# Fitting a minibinder to a STAS/SEC14 domain

How can a small helical protein cover a surface where leucines, methionines and phenylalanines lie among glutamates and asparagines? Nonpolar groups gain from being shielded from water, while polar groups need new hydrogen-bond partners if they are buried. A helical face of a STAS/SEC14 domain-containing protein from Aliiglaciecola poses this problem for a 71-residue minibinder.

The target sequence: MSYRITVKDNLLHLQYIGYVNGLQVMQVINDPGFLPNLKKVDRAIFDFSNTDEVDLSFEEVKSFGTLGMVESNFIDSLHIIIILSSEAGRARAQHYVDATGTGKWKFDLVLTMQEAMQCFEK

The starting binder: NEEEELTEEQKKRKKQIEEAFGPAIKIYGRQFEDALQKAIENGSESSLEEAEELLEVVYGLIKLYEVFMNQ

The two are predicted to dock like this:
Amino acid sequence: MSYRITVKDNLLHLQYIGYVNGLQVMQVINDPGFLPNLKKVDRAIFDFSNTDEVDLSFEEVKSFGTLGMVESNFIDSLHIIIILSSEAGRARAQHYVDATGTGKWKFDLVLTMQEAMQCFEK
Amino acid sequence: NEEEELTEEQKKRKKQIEEAFGPAIKIYGRQFEDALQKAIENGSESSLEEAEELLEVVYGLIKLYEVFMNQ
């Protein structure tokens, strides 16, 4: 299990790999390459497409969302695409979006990187 | 802080920070306690490693809380 953060072309790509639980998500939130770089870009992809299992409770996901709401006070404009591991994860991802609760950030939930890039082309 | 009667906007922001970080620290603090208890009960190195990772997460949340509260 692991994650990778890369920044290129005004885009932060956060990719989770393998097994993901709340510990990995919190490690990302605390990673010094995450929030400082998120402040510098207009676009982000939270990419779960290369995961084997996503073990996140709805209580944990709500917490990630409310942390996101706090972060949005300091990042005024951001388009975030979440690439789902499967359609089954849509409700969980939507719960994160709802808990973030900000009108400043735009979210799209997709199944592939191709769909994600298409969201940015509009 | 001292200048330092907080505006209504600042009060709302600080409350939002507390309401986000409190529950997050509670969730991962409990996971830390559980991992530590398992390490005590079974002496396993893997339970101790999990506890150490969770402690680092909780500490990181406290540091982020301080960062946001001092904005």

All structures and binding changes here are a computational model's predictions, not experimental observations. Each round makes substitutions in the incumbent, the best binder so far, and compares the result with it.

## The middle of the first helix

Q: Binder Ala20 rests against target Thr66 and Leu67. What does A20R do?

A: It is predicted to be very harmful, and the model cannot place the binder reliably. A long, charged side chain probably has no room where a methyl group sat.

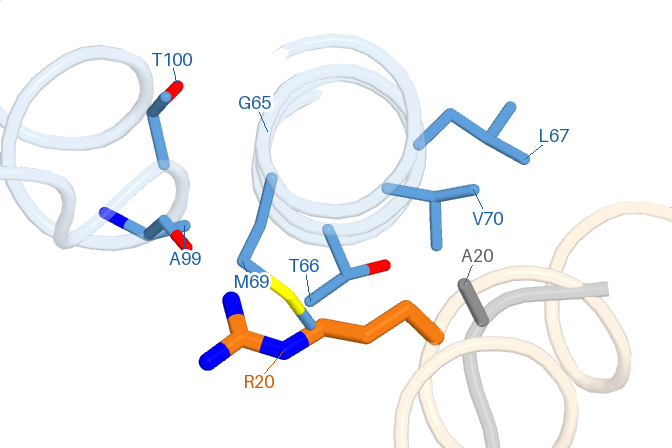
A20R laid onto the incumbent's pose near target Thr66, Leu67 and Val70, with the old side chain gray, the new one orange and target residues blue. Throughout, dashed lines are the polar contacts of just the one model drawn; only those that persist from model to model count as bonds in the text.

Q: Binder Phe21 lies against target Leu67. How does F21Y fare?

A: Predicted affinity increases sharply, making this the incumbent. Tyr21 reaches target Val70 as well as Leu67, and binder Ala24 now meets Leu67, though binder Val57 leaves target Leu23. The hydroxyl has no identified partner, so a better fit around Leu67 is the likelier reason.

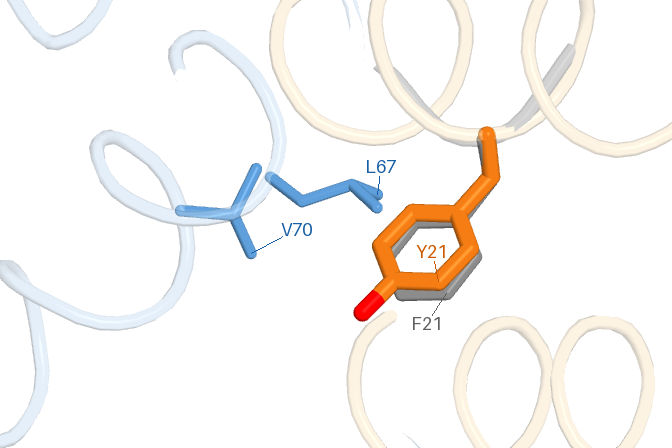
F21Y beside target Leu67 and Val70.

## The second helix

Q: Binder Phe68 touches target Val70 and Phe74. What follows from F68Y?

A: Computed binding goes down, and Phe68 stays. The tyrosine keeps both contacts and hydrogen-bonds to target Glu71, while binder Leu64 gains target Leu35. These additions do not explain the loss, although a new hydrogen bond may merely replace one to water.

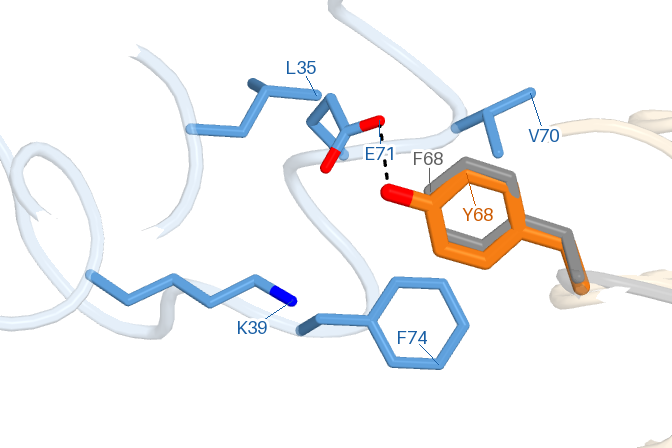
F68Y among target Leu35, Val70, Glu71 and Phe74.

Q: Binder Glu53 leans on target Leu23. What happens when E53Q removes its charge?

A: The substitution is disfavored by the calculation and is set aside. Gln53 still touches Leu23, and binder Leu64 again picks up target Leu35, so the contacts offer no clear cause.

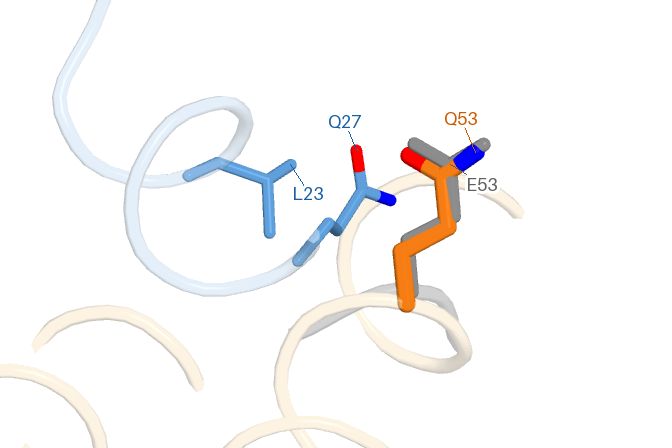
E53Q near target Leu23 and Gln27.

## Around the target's Val70 and Asn73

Q: Binder Ile17 sits against target Val70. What is the effect of the smaller, more polar I17T?

A: It is predicted to be helpful and joins F21Y in the incumbent. Thr17 only grazes Val70. A smaller residue may let its neighbors settle more comfortably, but the contacts do not establish this.

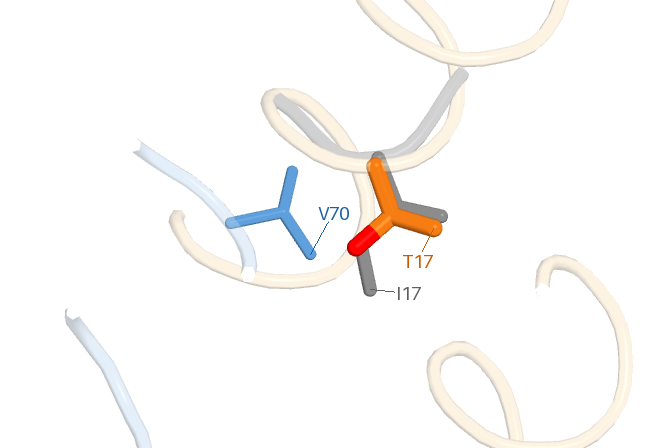
I17T beside target Val70.

Q: Binder Gln16 meets target Met69 and Asn73, Tyr21 meets Leu67 and Val70, Gln31 hydrogen-bonds to Glu60, and Phe68 touches Leu35, Val70 and Phe74. How do Q16L, Y21K, Q31Y and F68W fare together?

A: The set is predicted to be severely damaging, with no dependable binding arrangement. It removes two hydrogen-bonding glutamines, puts a charge by a nonpolar patch and enlarges a ring. Any of these could be responsible.

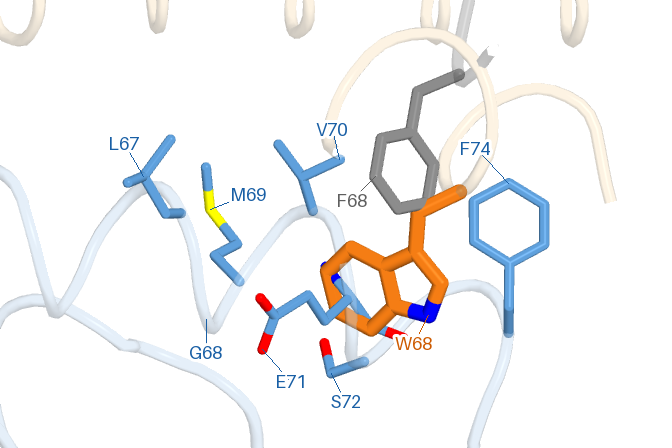
F68W laid onto the incumbent's pose near target Val70, Glu71 and Phe74.

Q: Binder Lys63 has no lasting contact with the target. What does K63R change?

A: It is predicted to be harmless but brings no gain, so Lys63 remains. Arg63 also finds no steady partner, as expected of a position away from the interface.

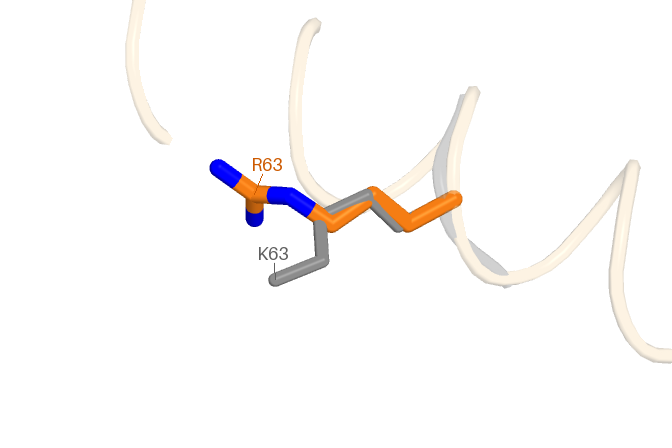
K63R, with no target residue near enough to draw.

Q: In the present incumbent, binder Phe68 touches target Leu35 as well as Val70 and Phe74. How does F68Y do here?

A: This time it is predicted to be tolerated, without displacing the incumbent. Tyr68 again bonds to target Glu71, and the Leu35 contact passes to binder Leu64. The bond has shown no net benefit in either setting.

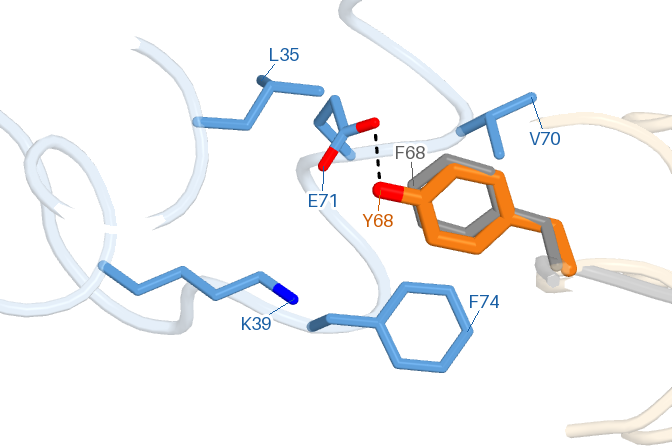
F68Y with target Leu35, Val70, Glu71 and Phe74.

Q: Binder Gln16 lies along target Met69 and hydrogen-bonds to Asn73. What comes of Q16Y?

A: Predicted affinity decreases steeply. Tyr16 retains Met69 but loses the bond to Asn73, and binder Phe68 loses target Leu35. Glutamine probably suits this spot because its methylenes can meet methionine while its amide pairs with asparagine.

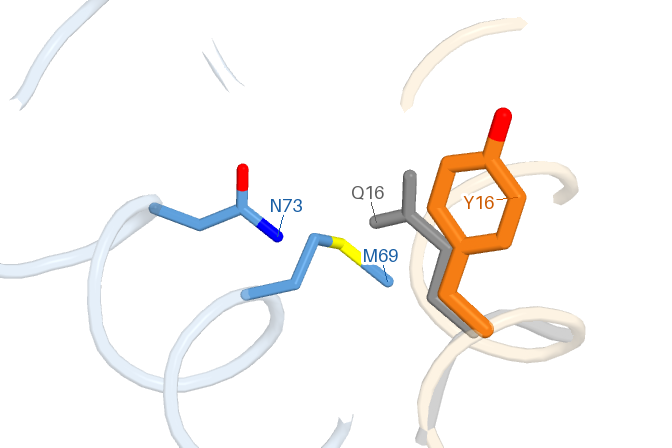
Q16Y near target Met69 and Asn73.

Q: Binder Arg13 touches target Asn73 and hydrogen-bonds to its backbone. What does the charge reversal R13D do?

A: Computed binding is essentially unchanged, and Arg13 stays. Asp13 makes its own hydrogen bond to Asn73, suggesting that this position needs no particular charge.

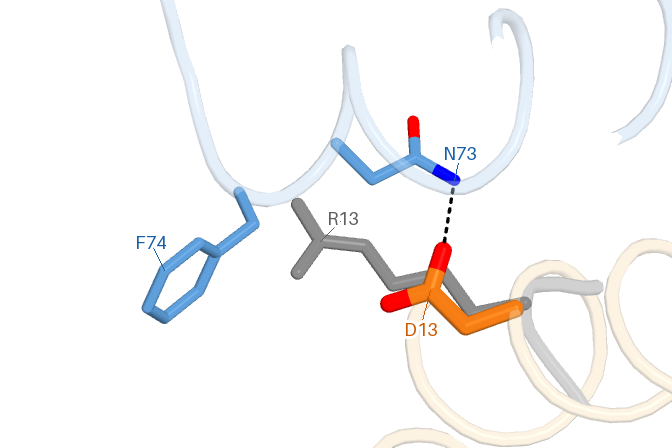
R13D near target Asn73 and Phe74.

## Across the site to Glu59 and Glu60

Q: Binder Gln31 bonds to target Glu60, Leu61 touches Met26, Phe68 touches Leu35, Val70 and Phe74, and Gln71 touches Phe74. What results from combining Q31M, L61A, F68I and Q71R?

A: The combination is strongly disfavored by the calculation, which settles on no trustworthy complex. Shrinking two nonpolar residues and losing a hydrogen bond could all contribute, but their effects cannot be separated.

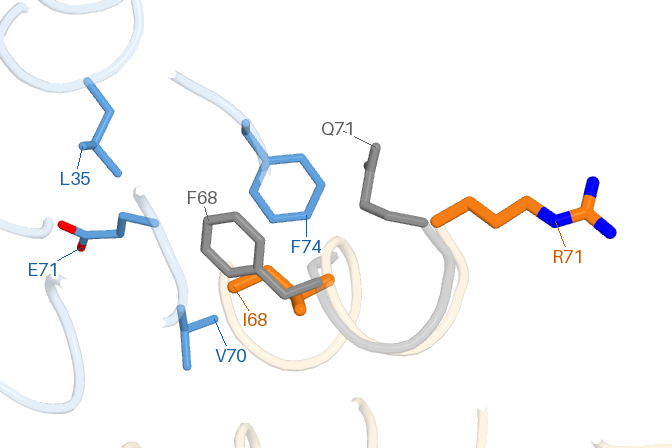
F68I and Q71R near target Leu35, Val70, Glu71 and Phe74.

Q: Binder Gln31 bonds to target Glu60, Glu53 touches Leu23, Lys63 has no partner, and Phe68 meets Leu35, Val70 and Phe74. What about Q31R, E53Q, K63D and F68Y together?

A: The set is predicted to be tolerated, with no advance, and is not kept. Arg31 forms a salt bridge with target Glu60, and Tyr68 trades Leu35 for a bond to Glu71. Gln53 keeps Leu23, and Asp63 stays free. Arginine may stand in for glutamine at 31, though opposing effects could be cancelling.

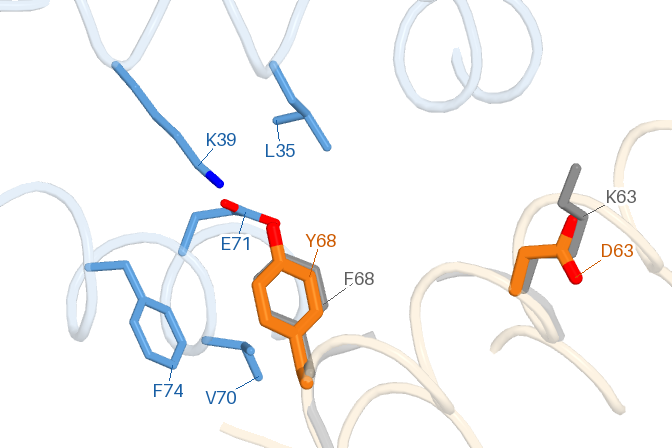
F68Y and K63D, shown with target Leu35, Val70, Glu71 and Phe74.

Q: Binder Ala20 still rests on target Thr66 and Leu67. How does A20V fare?

A: It is predicted to be highly damaging, and the binder's placement becomes uncertain. Since both nonpolar valine and charged arginine fare badly, size is the likely constraint. Valine's branching also suits a helix less well.

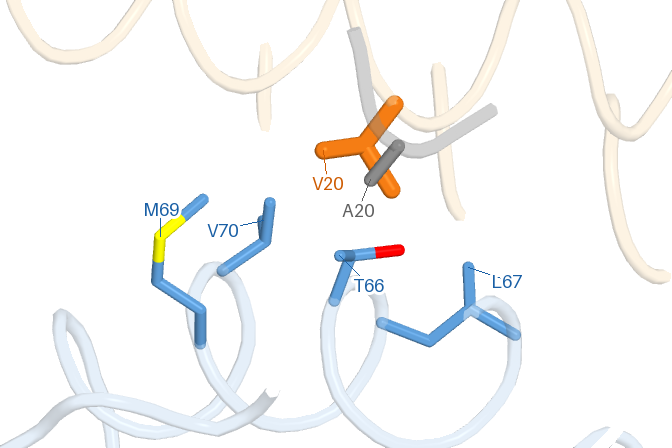
A20V near target Thr66, Leu67, Met69 and Val70.

Q: Binder Tyr28 covers target Gly22, Met26 and Glu60, and hydrogen-bonds to that glutamate. What does Y28M do?

A: Computed binding goes down a long way. Met28 touches target Leu23 and Met26 but loses Gly22 and Glu60, a loss not offset by a new backbone hydrogen bond between binder Leu61 and target Asn30. Tyrosine probably does two jobs, filling the space over glycine and satisfying the carboxylate.

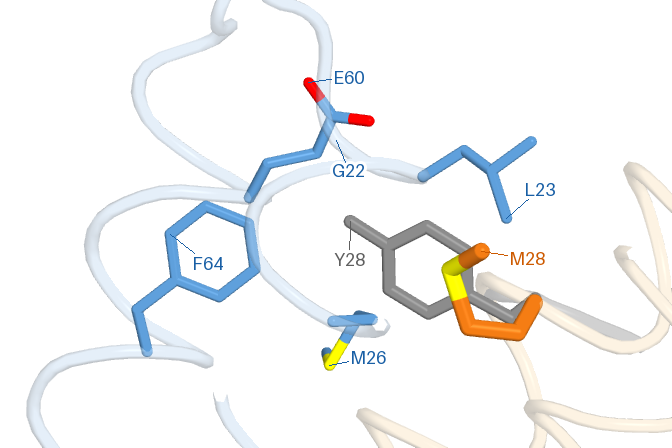
Y28M among target Gly22, Leu23, Met26, Glu60 and Phe64.

Q: Binder Arg30 forms a salt bridge with target Glu59. What is the effect of R30E?

A: Predicted affinity holds about level, and the incumbent stands. Glu30 has no steady target contact. The bridge was probably worth little because water competes well for exposed charges.

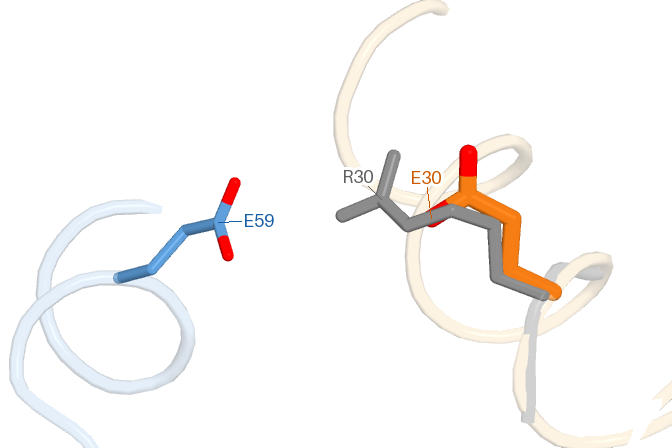
R30E near target Glu59.

## The rim and the nonpolar center

Q: Binder Arg13 bonds to target Asn73 and Glu53 touches Leu23, while binder Pro23 and Lys63 have no regular partners. How do R13I, P23V, E53Q and K63R do together?

A: They are predicted to be advantageous, and all four enter the incumbent. Ile13 gives up the hydrogen bond but lies against target Asn73 and Phe74. Val23 brushes target Ser63, Gln53 keeps Leu23, and Arg63 remains free. Elsewhere, binder Thr17, Leu64 and Phe68 gain contact with target Val70, Leu35 and Glu71 respectively, while Ala20 loses Leu67.

Added nonpolar contact at 13 or removal of a helix-straining proline could explain the gain, but neither is tested alone. E53Q was disfavored by itself earlier, so it may simply be carried along.

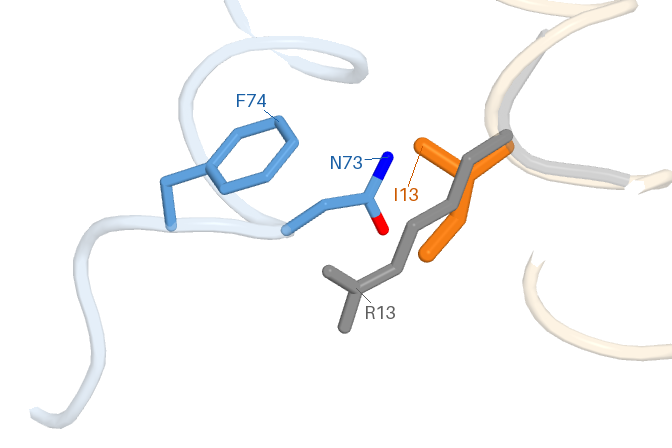
R13I beside target Asn73 and Phe74.

Q: Binder Glu56 just skims target Asn30. What follows from E56T?

A: It is predicted to be harmless, with no benefit, and Glu56 remains. Thr56 makes no steady contact, so the original one probably contributed little.

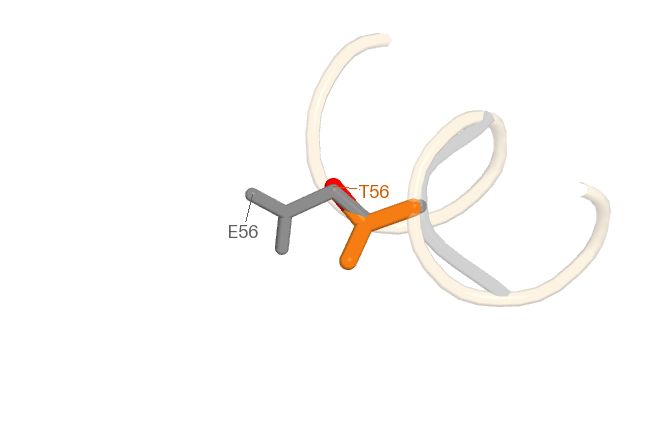
E56T, with no target residue close enough to show.

Q: Binder Tyr21 rests on target Leu67. What does Y21R do?

A: Predicted affinity decreases greatly, and no credible docking emerges. Arginine likely brings an unpaired charge to a nonpolar patch better served by a ring. The earlier set containing Y21K is consistent with this.

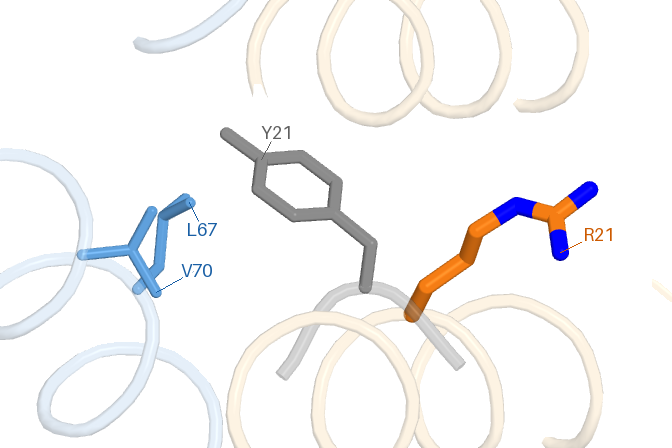
Y21R near target Leu67 and Val70.

Q: Binder Gln53 touches target Leu23, Val57 meets Met26 and Asn30, Leu64 covers Ile29, Asn30 and Leu35, and Gln71 touches Phe74. How do Q53I, V57L, L64N and Q71L fare?

A: Together they are predicted to be very harmful and are dropped. Ile53 and Leu71 keep the old partners, and Leu57 adds target Leu23. Asn64 hydrogen-bonds to target Asn30 but abandons Ile29 and Leu35, while binder Ala24 loses Leu67 and Phe68 loses Glu71. Lost nonpolar cover at 64 is a plausible cause, though it is not isolated.

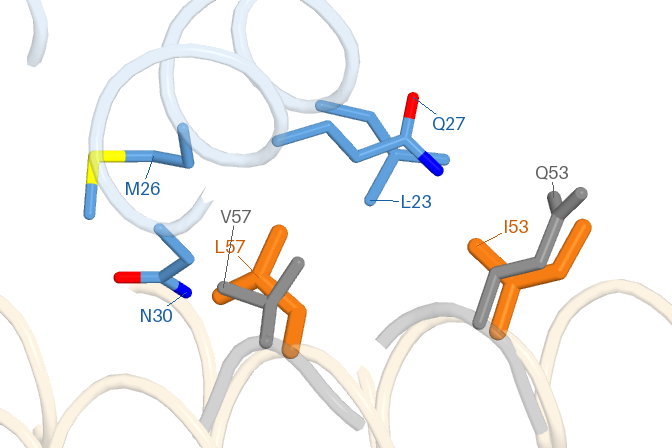
V57L and Q53I near target Leu23, Met26, Gln27 and Asn30.

## The whole interface

The best design carries R13I, I17T, F21Y, P23V, E53Q and K63R. It is predicted to bind far better than the starting binder, and its interface is modelled with confidence.

Its sequence: NEEEELTEEQKKIKKQTEEAYGVAIKIYGRQFEDALQKAIENGSESSLEEAEQLLEVVYGLIRLYEVFMNQ

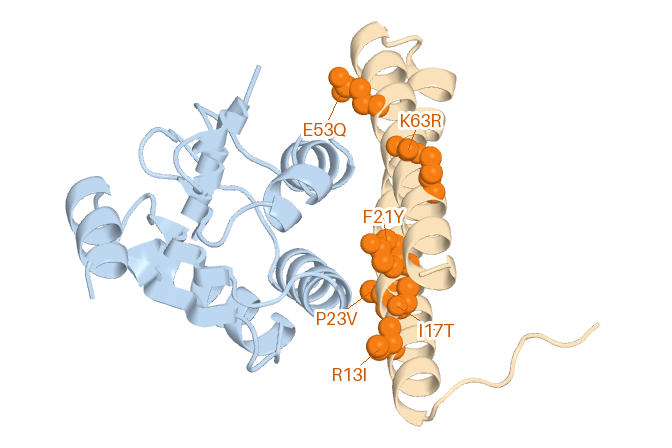
The final complex, with the target pale blue, the binder pale orange and side chains that differ from the start as orange spheres.

On the binder's first helix, the predictions favor a small alanine at 20 against target Thr66 and a tyrosine at 21 over Leu67, with threonine preferred to isoleucine at 17 beside Val70. They also favor two residues that combine close contact with a hydrogen bond: Gln16 at target Met69 and Asn73, and Tyr28 at target Gly22, Met26, Phe64 and Glu60.

On the second helix, the favored design keeps nonpolar Val57 and Leu61 on target Met26, Leu64 on Ile29 and Leu35, and Phe68 by Val70 and Phe74. The evidence for 57, 61 and 64 comes only from combined substitutions, as does the hint that 31 needs a hydrogen-bond donor for target Glu60. Binder positions 13, 30, 56 and 63 appear permissive.

The calculations argue against extra bulk at 20, positive charge at 21, an aromatic ring at 16 and loss of the tyrosine at 28. An additional hydrogen bond or salt bridge at the rim is no assurance of better predicted binding.